Scientist: How does an antibody grip a patch where greasy and aromatic side chains sit among charged ones? That is the problem posed by this MbcA/ParS/Xre antitoxin family protein from Pseudomonadaceae.

The target is: MLLALLWDKAWPSQGKPKWISTRRVRALAKAVNQSAIEIFGNQKETERWLKAPNKALGGNSPASLCKTEDGAIQVRRVLHAVKW

The starting Fv is: VH: EVQLVESGGGLIQPGGSLRLSCVVSGFDSDAYFLSWIRQAPGKGLEWVSVIGPGGSTSYADSVKGRFTISRDSSQNTLYLQMNSLRAEDTAVYYCARGAGPLNAWGQGTLVTVSS VL: DIQMTQSPSPLSASVGDRVTITCQASQDIGNKLNWYQQKPGKAPKLLIHDASSLHAGVPSRFSGSGSGTDFTFTISSLQPEDIATYYCQQFKNGRYTFGGGTKVEIK

In silico complex, binder last:
Amino acid sequence: MLLALLWDKAWPSQGKPKWISTRRVRALAKAVNQSAIEIFGNQKETERWLKAPNKALGGNSPASLCKTEDGAIQVRRVLHAVKW
Amino acid sequence: EVQLVESGGGLIQPGGSLRLSCVVSGFDSDAYFLSWIRQAPGKGLEWVSVIGPGGSTSYADSVKGRFTISRDSSQNTLYLQMNSLRAEDTAVYYCARGAGPLNAWGQGTLVTVSS
Amino acid sequence: DIQMTQSPSPLSASVGDRVTITCQASQDIGNKLNWYQQKPGKAPKLLIHDASSLHAGVPSRFSGSGSGTDFTFTISSLQPEDIATYYCQQFKNGRYTFGGGTKVEIK
Repeated sequence: MLLALLWDKAWPSQGKPKWISTRRVRALAKAVNQSAIEIFGNQKETERWLKAPNKALGGNSPASLCKTEDGAIQVRRVLHAVKW
Repeated sequence: EVQLVESGGGLIQPGGSLRLSCVVSGFDSDAYFLSWIRQAPGKGLEWVSVIGPGGSTSYADSVKGRFTISRDSSQNTLYLQMNSLRAEDTAVYYCARGAGPLNAWGQGTLVTVSS
Repeated sequence: DIQMTQSPSPLSASVGDRVTITCQASQDIGNKLNWYQQKPGKAPKLLIHDASSLHAGVPSRFSGSGSGTDFTFTISSLQPEDIATYYCQQFKNGRYTFGGGTKVEIK
């Protein structure tokens, strides 16, 4: 998972290189997954949460949002609130 | 301001049933982990049950099969349905918020199970 | 479930003393351990979370350390208002277990 550099997806947006954004998205998604496992206590419950529509995320699932940098940041913020 | 308020405690005979309520305010109950913790008179704290975002539940072995945690998001209320009550269920019951660390607690409601 | 063994109980100390309370888990729980203070007739109050992180608004004389199975809670200089019972609590697997508690008394 960590070695998958998907720089050939969409032609890059203006600004920072696409492969930097892809690497950051993967890092954020991995951090979200690890944090969720620690909060929910096991992989089964983590997957349930990640895949379910979420009201704090406008009805989007956390998993679907973790495909973009902004989405993954939003999920991480919601997950932090869930812990507390 | 985050607040949790328990109610529904009282005196009940062994074998009876009782439902506790915990009305929460200052947050959306659906978005958080909520737990019941109990404390028998003069004794330590014992975790009873937790319900997470999305409805996953877990129970202490001592209550599994007899107690059911649930919530009603439209009323921002957590419930504990207690069936087949025993003398050892006598305790103050607290509701609390948090995914592991419990950083907000109610004041508790006393349940007494006695003949 | 994971058992938590807490010691000492009870504990008597003088104002100004360094107070140390320990918890031992029956299996490795990483840093998934919290400490609470409870005064008579009151709900518990979170002091330390994730073994060593001081909760917001908690005085700095309280601290925690440890990981794995052995954890320590310390009050660096005991104050009269610290008379209470202290509990550890593990949360490794989404199921919680409290230690038996340590009642701290002033001599």

Colleague: Every structure here is modelled and every verdict on binding is a prediction, with nothing measured. Numbering runs sequentially along each chain, and residues not marked heavy or light are the target's.

Scientist: What does heavy F33→Y/light D50→H do? Heavy F33 rests against I39, F40 and V82, while light D50 forms a salt bridge with K83.

Colleague: It is a large predicted loss, with no reliable placement of the antibody. Adding a hydroxyl at a greasy patch and removing a charge partner could each contribute.

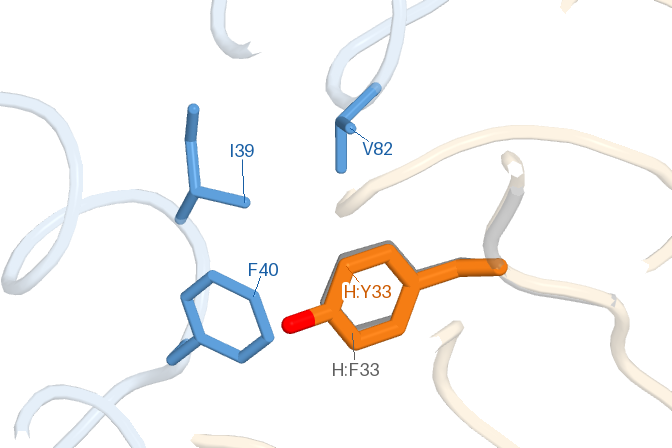
Heavy F33→Y is overlaid on the starting pose near I39, F40 and V82, with the old side chain gray, the new one orange and the target blue. These views use one predicted model apiece and draw its polar contacts as dashes; the text follows the consensus of the predictions, so the two can differ.

Scientist: And heavy Y32→G/F33→H? Heavy Y32 lies against W84, and its neighbour covers that same patch.

Colleague: Predicted affinity is far lower, and the model finds no convincing complex. One ring disappears and the other turns polar, so both probably offer less nonpolar surface.

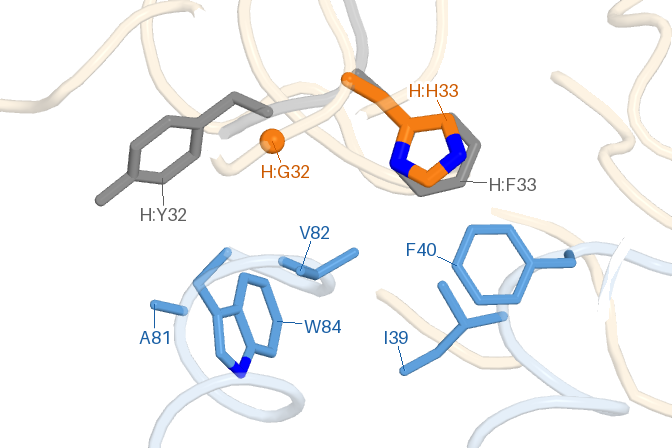
Heavy Y32→G/F33→H is shown with I39, F40, A81, V82 and W84.

Scientist: What about heavy P53→L/R97→L/light H55→Y? Heavy P53 meets F40, heavy R97 lies along W84 and hydrogen-bonds to its backbone, and light H55 grazes W84.

Colleague: That mutant is predicted to be very harmful, and its binding mode is uncertain. Leucine cannot supply arginine's side-chain hydrogen bond, but any of the edits could be responsible.

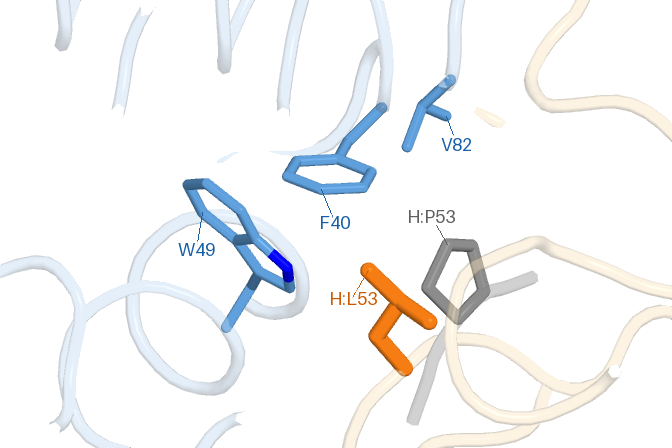
Heavy P53→L is shown with F40, W49 and V82.

Scientist: Suppose heavy F33→D comes alone, replacing the ring against I39, F40 and V82.

Colleague: The modelled interaction gets much weaker, with no dependable pose. This isolates the position: a short, charged carboxylate is probably costly to bury and leaves the hydrophobic patch poorly covered.

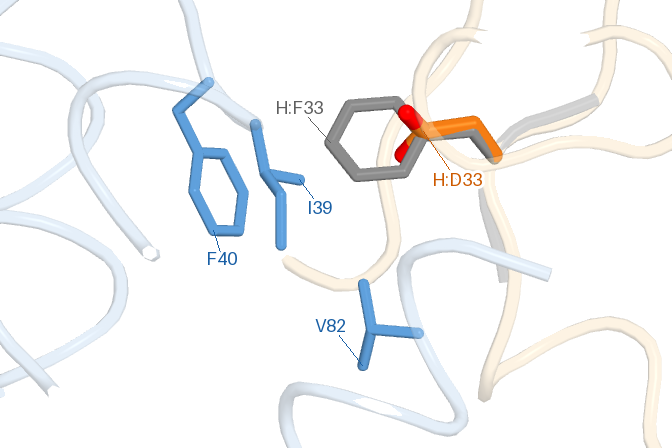
Heavy F33→D is overlaid on the starting pose beside I39, F40 and V82.

Scientist: How does heavy N103→A fare? The asparagine touches W84.

Colleague: It is predicted to be helpful, and this mutant becomes the incumbent. Alanine still touches W84. The contacts don't explain the gain, though a methyl may be easier to bury beside the indole than an amide.

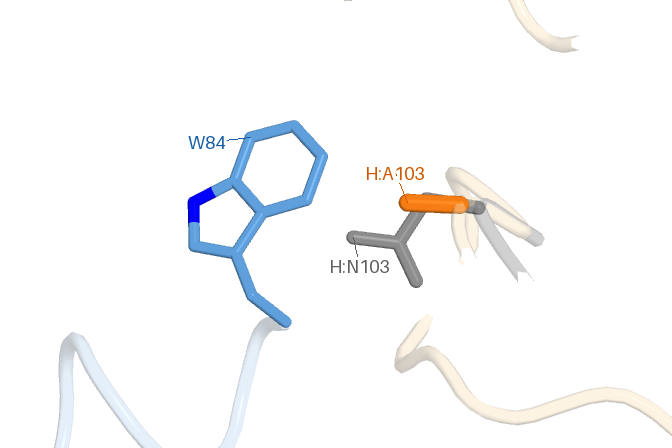
Heavy N103→A is shown beside W84.

Scientist: On that background, what of heavy F33→Y/A99→L? The phenylalanine covers I39, F40 and V82, and the alanine touches K83, with a hydrogen bond between their backbones.

Colleague: Predicted affinity is much lower. The tyrosine keeps F40 and V82 and hydrogen-bonds to E45, but loses I39. The leucine keeps the K83 contacts and reaches I39 and F40, while heavy P53 comes away from F40. The larger side chains may compete for the same space.

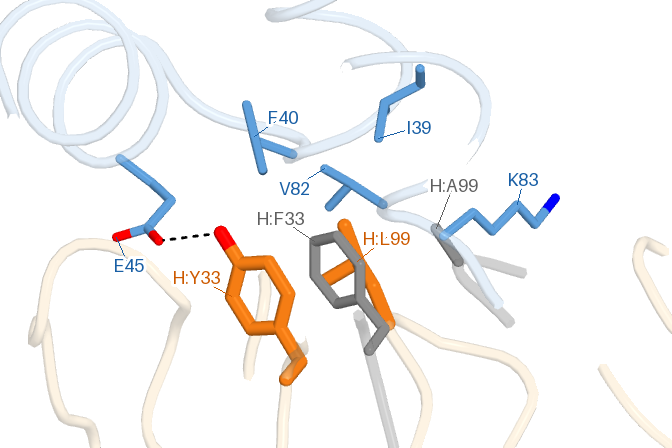
Heavy F33→Y/A99→L is shown with I39, F40, E45, V82 and K83.

Scientist: Take heavy P53→F, where the proline sits against F40.

Colleague: It is predicted to be strongly deleterious, and no trustworthy arrangement emerges. The ring may be too bulky, or the CDR-H2 loop may rely on proline's constrained backbone.

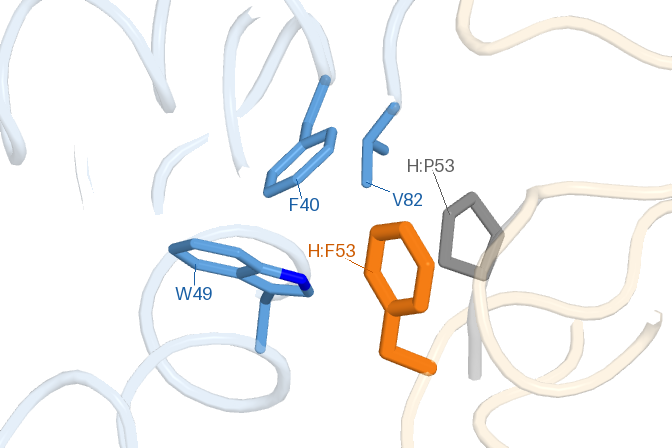
Heavy P53→F is shown with F40, W49 and V82.

Scientist: And heavy Y32→G/P53→L? In the incumbent, the tyrosine contacts V82 and W84, and the proline contacts F40.

Colleague: That is a predicted loss. Leucine reaches F40 and V82, but glycine only brushes V82. Heavy R97 shifts its hydrogen bond from the backbone of W84 to that of A81, and heavy D28 loses its salt bridge with K55. Leucine can evidently be accommodated, so the missing tyrosine is a plausible, unproven cause.

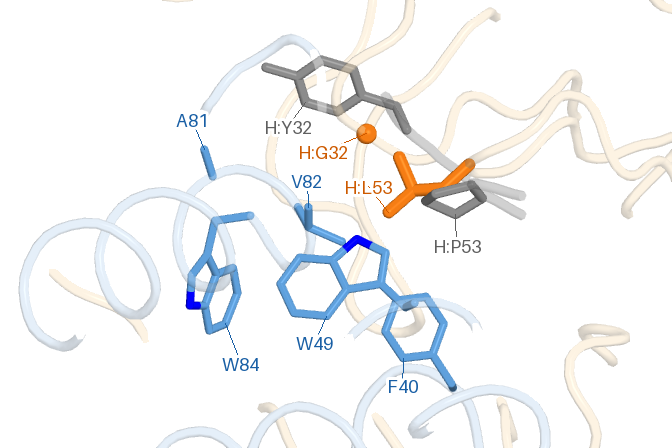
Heavy Y32→G/P53→L is shown with F40, W49, A81, V82 and W84.

Scientist: What happens with heavy A99→S, at the residue that touches K83 and pairs with its backbone?

Colleague: It is predicted to be neutral, so the incumbent stays. Serine keeps those contacts and adds a side-chain hydrogen bond to the K83 backbone, while heavy P101 loses touch with K83. That loss, or the cost of taking the hydroxyl out of water, may cancel the new bond.

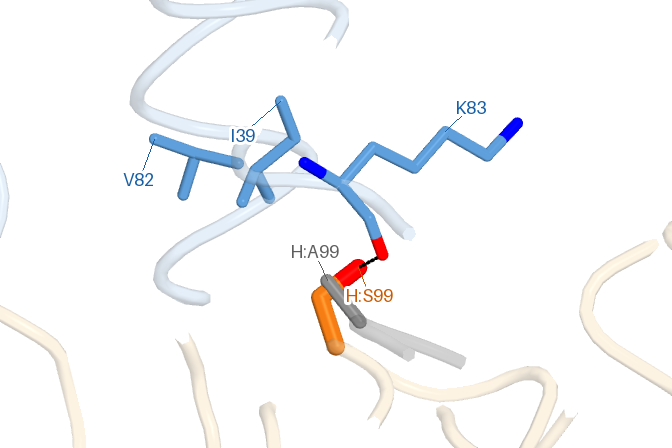
Heavy A99→S is shown with I39, V82 and K83.

Scientist: How about heavy A99→S/G100→R/light H55→Q? The alanine pairs with K83, the glycine has no lasting target contact, and the histidine skims W84.

Colleague: The modelled interaction gets weaker. Serine keeps its backbone pairing but now touches I39 and hydrogen-bonds to that backbone. Arginine lies against K83, and glutamine still only skims W84. Since serine alone is predicted to be harmless, I suspect the positive charge beside K83 or the loss of glycine's flexibility, without excluding the glutamine.

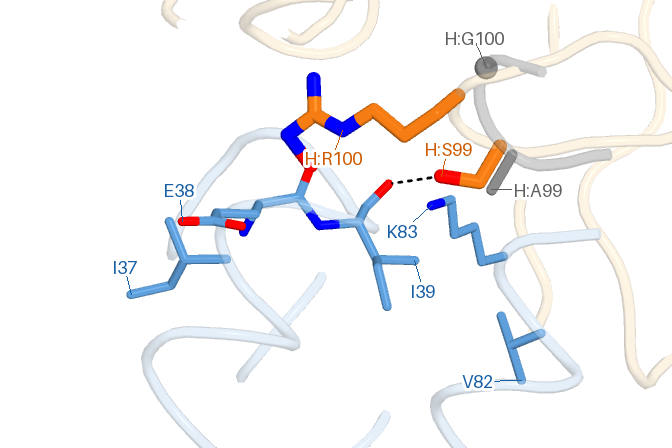
Heavy A99→S/G100→R is shown with I37, E38, I39, V82 and K83.

Scientist: Consider heavy G52→F/A99→S/light K32→Y. The glycine makes no consistent contact, the alanine pairs with K83, and the lysine forms a salt bridge with E38.

Colleague: Predicted affinity is higher, and all three edits enter the incumbent. Phenylalanine settles against F40 and E45, serine adds its bond to the K83 backbone, and tyrosine leans on E38 in place of the salt bridge. The new rings probably bury more surface, though their contributions cannot be separated.

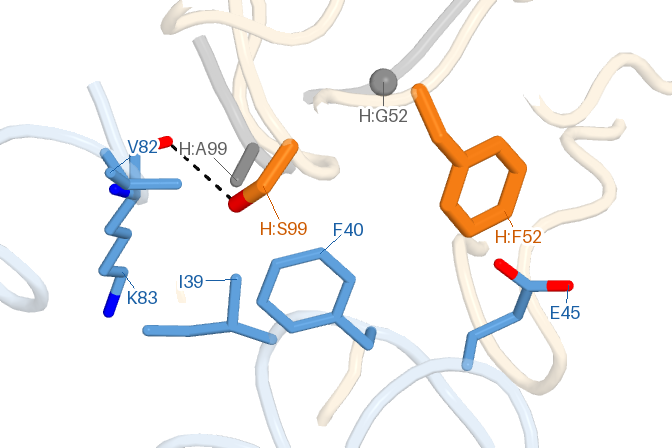
Heavy G52→F/A99→S is shown with I39, F40, E45, V82 and K83.

Scientist: What comes of heavy D30→N/G98→M/P101→W? The aspartate has no stable partner, the glycine lightly meets K83 and W84, and the proline nestles against both.

Colleague: A large predicted loss follows, and the antibody cannot be placed with confidence. Methionine and tryptophan may overfill this part of CDR-H3 or reshape it, but no single edit is isolated.

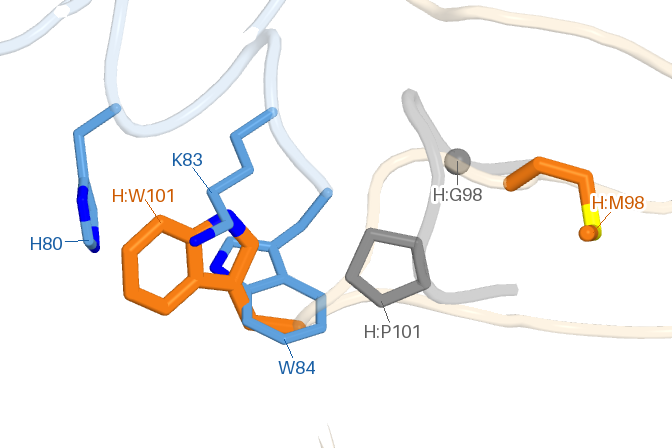
Heavy G98→M/P101→W is overlaid on the incumbent's pose near H80, K83 and W84.

Scientist: And heavy F33→I/R97→I/light G94→Q? Heavy F33 covers I39, F40 and V82, heavy R97 holds W84 by packing and a hydrogen bond, and light G94 just reaches G41.

Colleague: This mutant is predicted to be highly deleterious, with no credible pose. Isoleucine is greasy, but offers neither a flat ring nor a side-chain hydrogen bond. Either absence could matter, as could the glutamine's bulk.

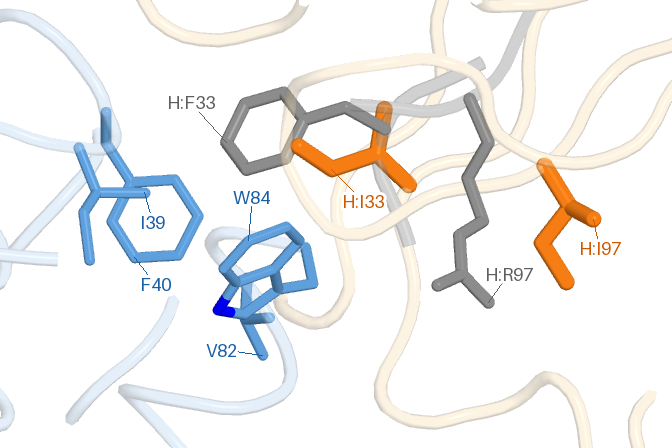
Heavy F33→I/R97→I is shown with I39, F40, V82 and W84.

Scientist: What about heavy G54→A/S56→G? The glycine grazes R48, and the serine hydrogen-bonds to E45 and R48.

Colleague: The pair is predicted to be beneficial and joins the incumbent. Alanine fits against R48 and W49, while the new glycine only brushes E45 and R48. Elsewhere, heavy D30 gains a salt bridge with K55, and light N93 a backbone hydrogen bond with G41. The antibody may be seating more snugly, outweighing the serine's lost bonds, though neither edit earns the credit alone.

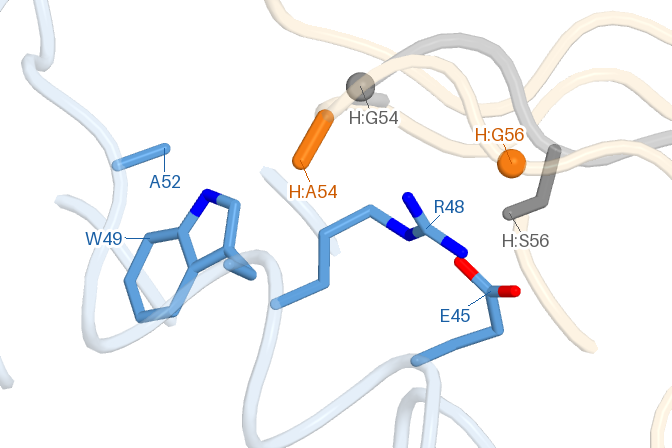
Heavy G54→A/S56→G is shown with E45, R48, W49 and A52.

Scientist: How does heavy Y32→I/F52→P fare? The tyrosine lies against V82 and W84, and the phenylalanine against F40 and E45.

Colleague: The modelled interaction gets far weaker. Isoleucine only skims A81, and proline only skims F40. Heavy R97 gains a hydrogen bond to the A81 backbone, while light N93 loses its bond to G41. The smaller replacements probably cannot reach what the rings covered.

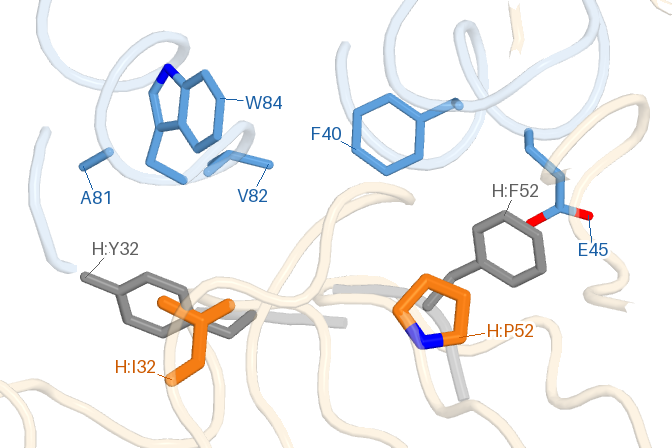
Heavy Y32→I/F52→P is shown with F40, E45, A81, V82 and W84.

Scientist: Which design comes out best overall?

Colleague: The one carrying heavy G52→F/G54→A/S56→G/A99→S/N103→A/light K32→Y. Its predicted affinity is far higher than the starting design's, and its interface is modelled with confidence.

Its sequence is: VH: EVQLVESGGGLIQPGGSLRLSCVVSGFDSDAYFLSWIRQAPGKGLEWVSVIFPAGGTSYADSVKGRFTISRDSSQNTLYLQMNSLRAEDTAVYYCARGSGPLAAWGQGTLVTVSS VL: DIQMTQSPSPLSASVGDRVTITCQASQDIGNYLNWYQQKPGKAPKLLIHDASSLHAGVPSRFSGSGSGTDFTFTISSLQPEDIATYYCQQFKNGRYTFGGGTKVEIK

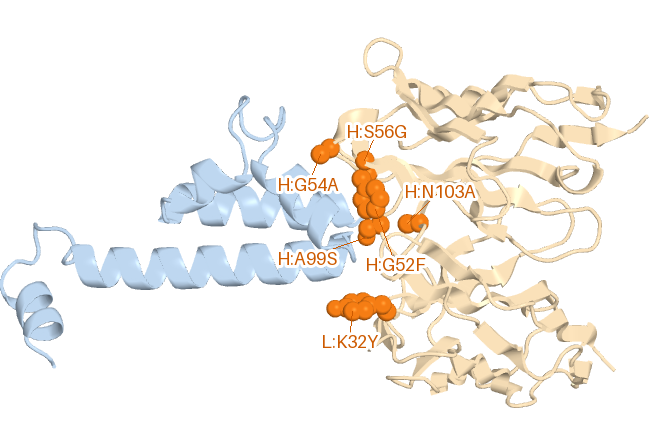
The final complex has the target in pale blue, the binder in pale orange and the side chains that differ from the start as orange spheres.

Scientist: So what does this target want from a binder?

Colleague: The predictions favor aromatic cover for its hydrophobic surface: heavy F33 against I39, F40 and V82, heavy F52 against F40, and heavy Y32 against V82 and W84. Compact residues fit around them, with heavy P53 and heavy A54 by W49, heavy P101 and heavy A103 by W84, and alanine or serine at heavy 99 pairing with the K83 backbone.

The favored design also keeps heavy R97 bonded to the W84 backbone and meets the lysines with acids: heavy D28 and heavy D30 for K55, and light D50 for K83. The salt bridge to E38 and the heavy S56 hydrogen bonds appear dispensable when other contacts replace them.

The clearest things to avoid are aspartate at heavy 33 and phenylalanine at heavy 53. On the less certain evidence of combined edits, the predictions also discourage removing the interface rings, replacing heavy R97 with an aliphatic residue, and adding bulk at heavy 98 to 101.